Researcher: The target is a cupin type-2 domain-containing protein from the Nitrospinae/Tectomicrobia group, possibly just one domain of it: MPIHKIFEMDKHKEDVSPEAEIQRVKGDLMKAGIVVYKKDKGAPPHCHPNDEQFNLILEGRRVMILDDVVVVAGPGDLIHIPRGSVHGGGASLDEQSVFFAVKSPAGSGVMGEDYQAVDNAEELVRKVEEKVAEIRAADANGG

The starting minibinder is: DDDEEIEELEELIDQVEEFIEEENTRLLRFALSDLKKARQLRRTQGNTERVRRQMRRAIRQAKRIIRRVLRRIRRRRQ

In silico complex, binder last:
């Protein structure tokens, strides 16, 4: 089936990554899908030794780690995550964030097969939490 | 040894799930996710050096986070 009504597909949650709601199609060379994270939800800081990823934000804002920096991305932003780059630790600033993700290679389809946790996850999460608090304080003050 | 690390990882998953019921923080949820992913990696890819590193990282992370949660609980009860 060459046309996928991706927003009508069943949403999938993995036990190992229950905060992500995923609608995804796997091709030969790549896999592509929609990922939803509710408010304050995200994935642990991690990297993919063999996967490269592009995320196009469709709705909401995300605060996340990309390598050693905290980034904020909103609708229309295209996030490039090179192979091996540390990312994640993130949070949806709004009621949810929705993004289109493309990953290559396609892999076997098993969640987490090309996943590597990082030793400094606590430090990275603290940076994200500080940025979230800063943005929410600014928003509350009229920002 | 290999069996000891798997058993420790399973124990920590249970412990973190219990702590999440008391204090549902982002760090605890991420620690649980990393423990479960290490377990899944071990189940699907075997006991490689890469898998052992991931298991040890997840275990160390969970232990640190549990200690912080316990200190916070003790402070509140004082």

Modeller: All structures and outcomes here are computed rather than measured, with effects on binding inferred from how the predicted interfaces score.

Researcher: The first mutant is K36E. On helix 2, the binder's K36 lies against the target's D15 and V16, forming a salt bridge with D15.

Modeller: Predicted affinity falls sharply. Glutamate makes no lasting contact, and several other binder contacts lapse. Placing an acid beside D15 probably turns attraction into repulsion.

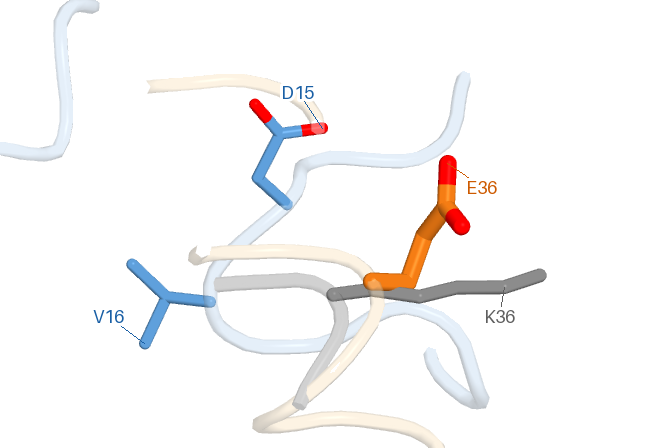
K36E beside the target's D15 and V16, with the old side chain gray, the new one orange and target residues blue. The close-ups each come from a single predicted structure, whose polar contacts are dashed; a bond that most other predictions lack is treated as absent in the text.

Researcher: What about R26F? This helix 2 arginine pairs with the target's D40 and E129, hydrogen-bonds to the D40 backbone and rests on V125.

Modeller: It scores far below the parent, the starting design, and cannot be placed reliably on the target. A phenyl ring offers neither charge nor hydrogen bonds, so the swap likely removes an anchor.

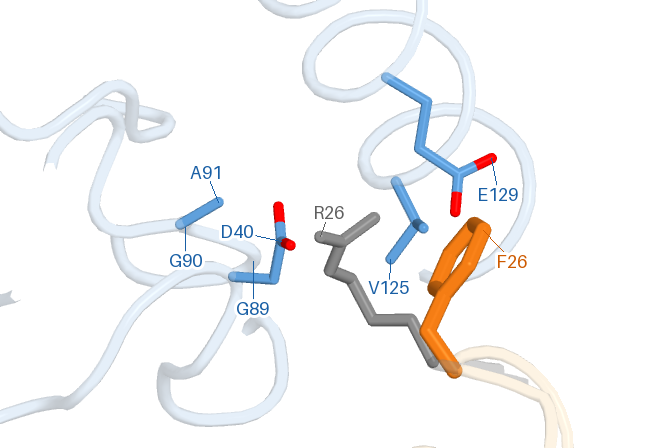
R26F, overlaid on the parent's pose, with target residues D40, V125 and E129.

Researcher: And R57I, on helix 3? The arginine lies along the target's A117 and D119, bonding to the A117 backbone and the D119 carboxylate.

Modeller: Predicted affinity rises, and this mutant becomes the parent. Isoleucine gives up the polar bonds but still touches both residues. A compact hydrophobic group may suit this stretch of loop better than a long, flexible cation.

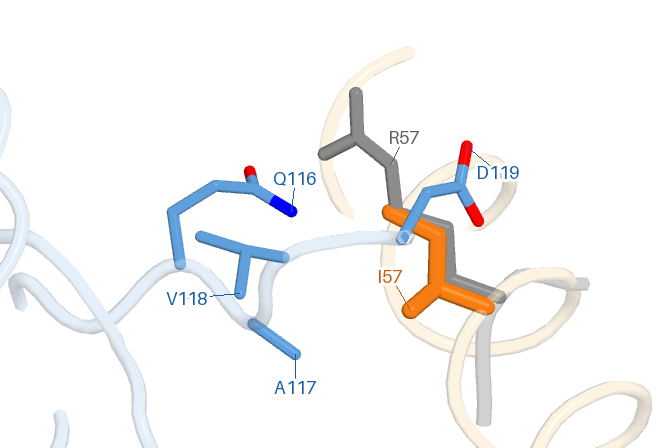
R57I with target residues A117, V118 and D119.

Researcher: Next are R29Q, R50L and R64T together. R29 pairs with the target's E19, though near its like-charged K41. On helix 3, R50 bonds to the target's E113 and Y115 backbones, while R64 bonds to the D119 backbone and pairs with E122.

Modeller: The mutant badly underperforms in silico. Q29 disengages, L50 only grazes the target's Q116, and T64 hardly reaches E122. Removing so much positive charge from an acidic interface is a plausible cause, but no single swap can be blamed.

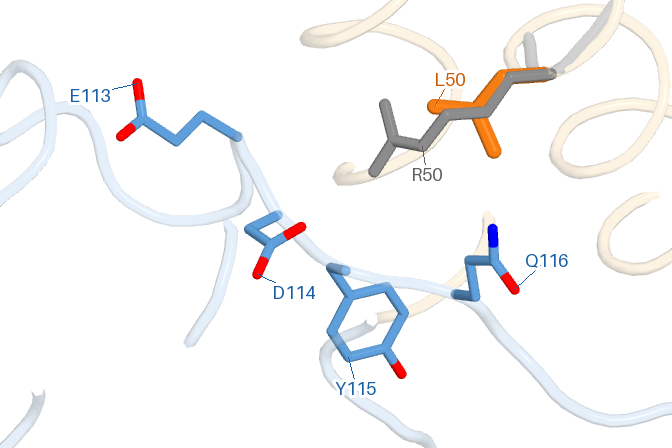
R50L with target residues E113, Y115 and Q116.

Researcher: Suppose R26F comes with K37L and R64Y. R26 and R64 hold the target acids as before. In this parent, K37 on helix 2 touches the target's V16 and Y115 and hydrogen-bonds to S17 and the V16 backbone.

Modeller: Predicted affinity is much lower, and the binder shifts position. F26 meets the target's D40, A91, V128 and E129, L37 meets V16, M111 and Y115, and Y64 just brushes E122. Nonpolar contact apparently cannot replace the lost salt bridges.

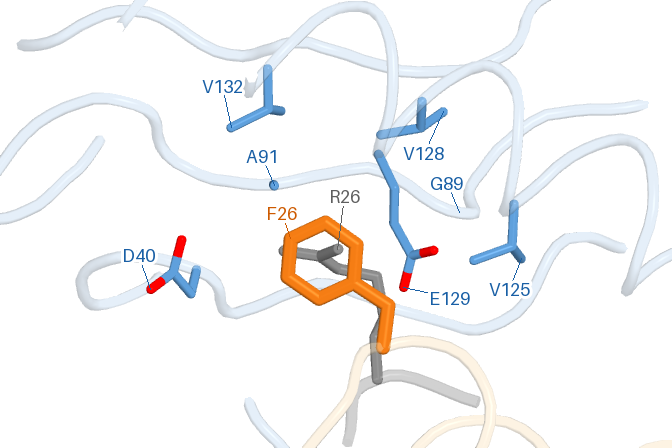
R26F with target residues D40, A91, V128 and E129.

Researcher: How does L27W fare? The leucine, on helix 2, rests against E122 and V125 of a target helix.

Modeller: It scores below the parent. Tryptophan touches the target's V125 and hydrogen-bonds to E129, but leaves E122, while the binder's R26 loses V125. The large ring may crowd its neighbour.

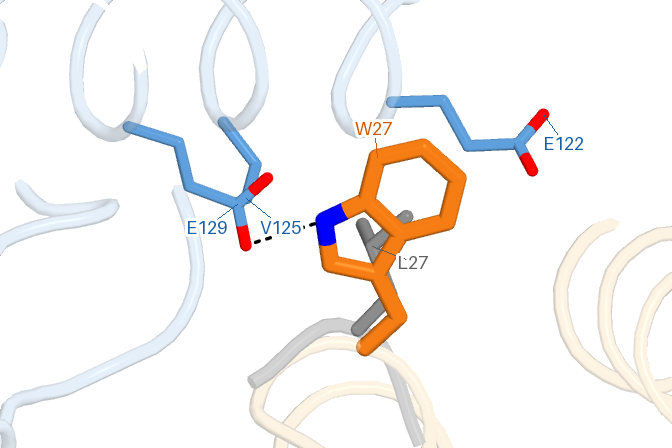
L27W with target residues E122, V125 and E129.

Researcher: Take S33F, Q40V and Q54W. On helix 2, S33 bonds to the target's V16 backbone and touches P44, while Q40 touches V16 and bonds to the M111 backbone. Q54, on helix 3, lies against the target's Y115 and bonds to Q116 and the A117 backbone.

Modeller: The combination is predicted to be very damaging. F33 contacts the target's P18, E19 and P44, V40 contacts M111, and W54 contacts Y115 and A117. Their predecessors' hydrogen bonds vanish, as does the binder's K36 bridge to D15. These loops seem to prefer polar partners at some of these positions.

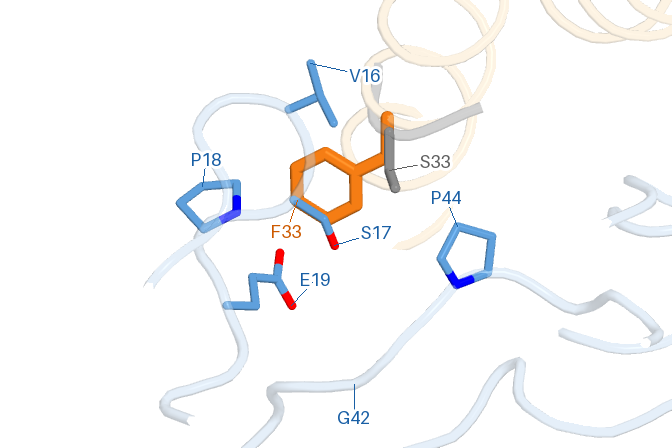
S33F with target residues V16, P18, E19 and P44.

Researcher: What does I57L do? The isoleucine sits against the target's A117 and D119.

Modeller: Predicted affinity is about unchanged, so the parent keeps isoleucine. Leucine covers the same residues plus V118, suggesting that the exact branching matters little.

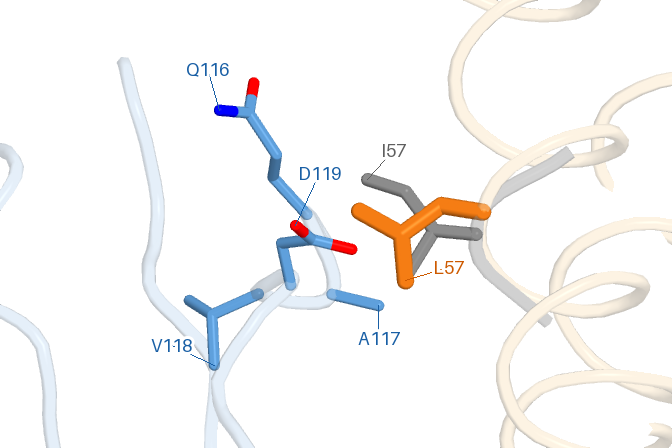
I57L with target residues A117, V118 and D119.

Researcher: Now R29E, F30W and R60E. R29 pairs with the target's E19, and R60, on helix 3, with D119. F30, on helix 2, nestles among the target's G42, A43, P44, P45, G89 and V125.

Modeller: This scores well below the parent. W30 keeps those contacts and bonds to the G42 backbone, but both glutamates disengage, and the binder's R26 loses its salt bridges. Charge reversal opposite target acids is a likely culprit, though tryptophan's own effect is unresolved.

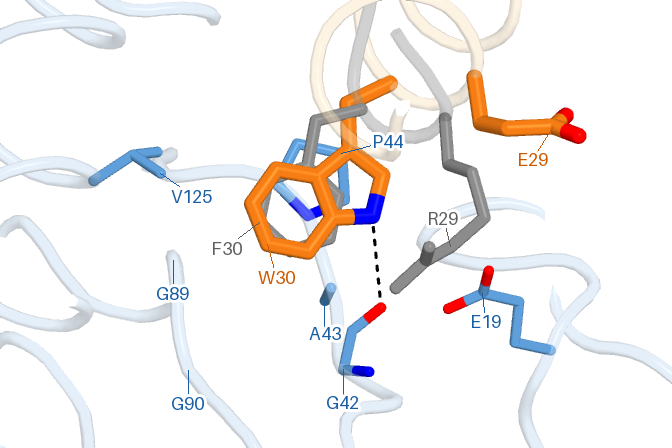
F30W and R29E with target residues E19, G42, P44 and V125.

Researcher: And K37V, I57G and R68N? K37 touches the target's V16, S17 and Y115, I57 covers A117 and D119, and R68 on helix 3 pairs with E122.

Modeller: Predicted affinity falls. V37 still meets V16 and Y115, N68 keeps only a hydrogen bond to E122, and G57 loses touch. Glycine removes packing and tends to loosen helices, which may contribute alongside the lost charges.

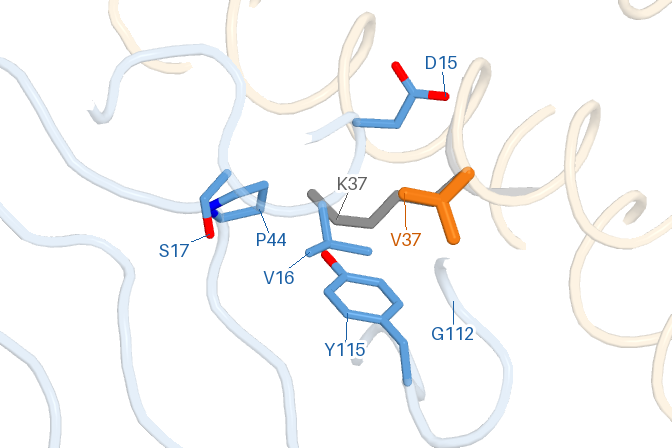
K37V with target residues V16, S17 and Y115.

Researcher: What of R53K? This helix 3 arginine leans on the target's Q116 and hydrogen-bonds to it.

Modeller: The swap is predicted to be tolerated, with no clear gain, and is not kept. Lysine touches Q116 without the hydrogen bond, so that bond appears dispensable.

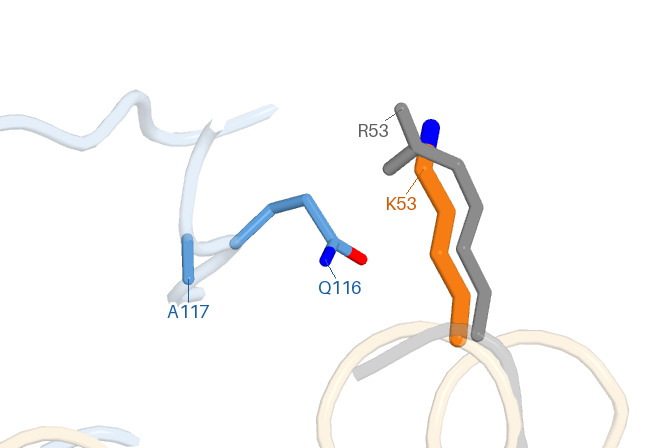
R53K with target residues Q116 and A117.

Researcher: Consider Q54W alone, replacing the glutamine that touches the target's Y115 and bonds to Q116 and A117.

Modeller: Predicted affinity drops steeply. Tryptophan retains only Y115, while the binder's D34 loses its packing against that tyrosine and K36 loses the target's D15. Bulk and lost hydrogen bonds probably disturb the fit, and could suffice to explain the earlier mutant containing Q54W.

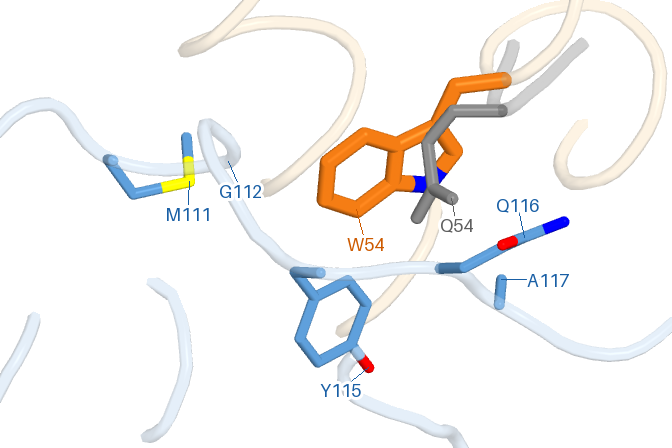
Q54W with target residues Y115, Q116 and A117.

Researcher: How about R26Y, R50Q and R53N? These arginines bond, respectively, to the target's D40 and E129, its E113 and Y115 backbones, and its Q116.

Modeller: The mutant underperforms heavily in silico, and its placement is too uncertain to assign contacts. That fits the trouble with an aromatic at binder position 26, although the other swaps may share responsibility.

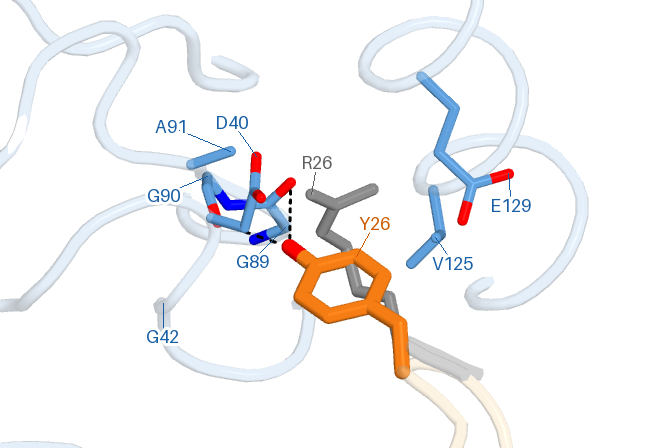
R26Y with target residues D40, V125 and E129.

Researcher: And R39L, on helix 2? In the parent, R39 forms a salt bridge with the target's D15.

Modeller: It scores level with the parent, which stays. Leucine makes no persistent contact. The bridge may be expendable because the binder's K36 already pairs with D15.

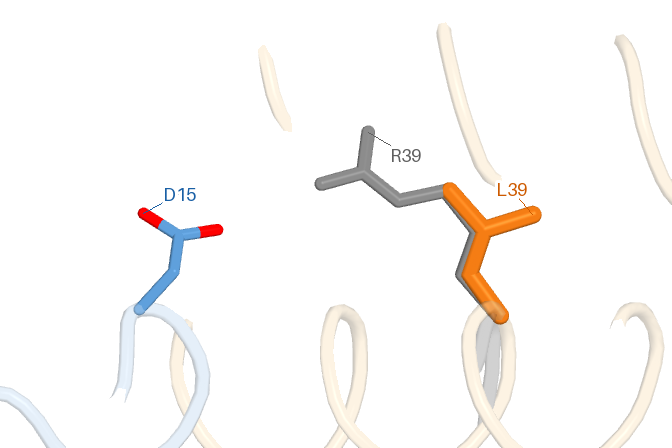
R39L with the target's D15.

Researcher: Then R29N, D34E and Q54R. R29 pairs with the target's E19. D34, on helix 2, touches P44 and hydrogen-bonds to Y115, while Q54 engages the target's Y115 to A117.

Modeller: Predicted affinity is far lower, and no dependable binding arrangement emerges. Longer side chains around Y115 or the lost pairing with E19 could be responsible, but there are no contacts to settle it.

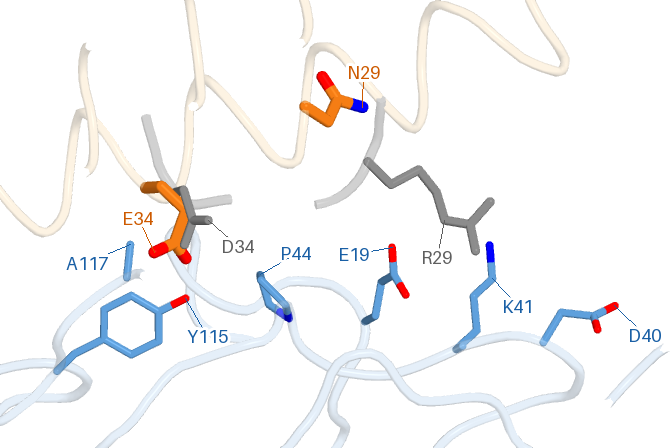
R29N and D34E, overlaid on the parent's pose, with target residues E19, P44 and Y115.

Researcher: What happens with E17K, K37I and L41Q? E17, on helix 1, has no stable contact with the target. K37 engages the target's V16, S17 and Y115, and L41, on helix 2, touches E113.

Modeller: This mutant outperforms the parent in silico and replaces it. I37 sits against the target's V16 and Y115, Q41 bonds to the G112 and Y115 backbones, and K17 stays out of contact. The binder's R50 trades its Y115 bond for a salt bridge with D114. Q41 may help by satisfying exposed backbone groups, but no swap is isolated, and leucine and valine at 37 both appear in lower-scoring combinations.

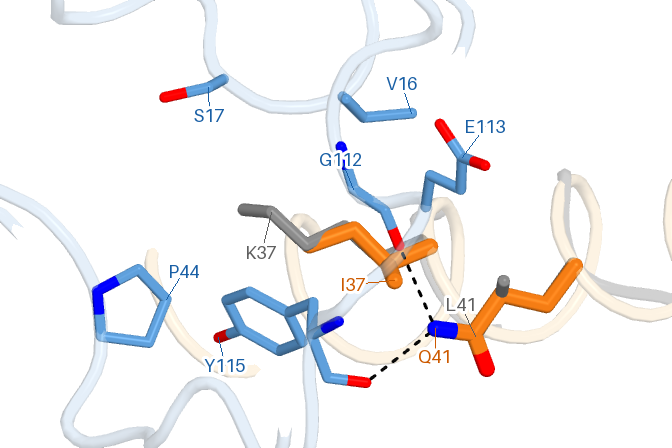
K37I and L41Q with target residues V16, G112, E113 and Y115.

Researcher: Which design is best overall?

Modeller: The one carrying E17K, K37I, L41Q and R57I, which scores above the start and has a confidently predicted interface: DDDEEIEELEELIDQVKEFIEEENTRLLRFALSDLKIARQQRRTQGNTERVRRQMRIAIRQAKRIIRRVLRRIRRRRQ

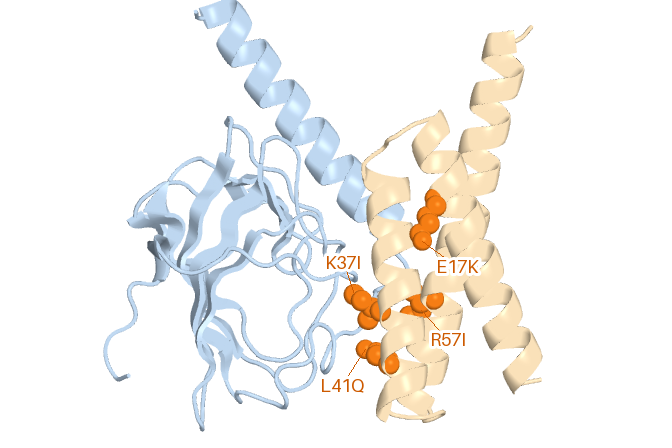
The final complex, with the target pale blue, the binder pale orange and side chains that differ from the start as orange spheres.

Researcher: So what does this target want from a binder?

Modeller: The predictions favor positive charges on helices 2 and 3 facing its acids. The clearest cases are the binder's R26 by the target's D40 and E129, and K36 by D15. R29 opposite E19, R50 opposite D114, R60 opposite D119, and R64 and R68 opposite E122 fit the pattern, though they change only in combinations.

They also favor well-fitted hydrophobic groups: leucine at binder position 27 against V125, and isoleucine or leucine at 57 along A117 to D119. The best design also has F30 in the hollow around the target's P44, and I37 against V16 and Y115.

The target's loop from M111 to A117 appears to want hydrogen-bonding partners, especially the binder's Q54, with D34, Q40, Q41 and Q45 alongside. Binder positions 39 and 53 look more forgiving. The predictions argue against acids facing target acids, aromatics at binder position 26, tryptophan at 27 or 54, and stripping several interface arginines at once.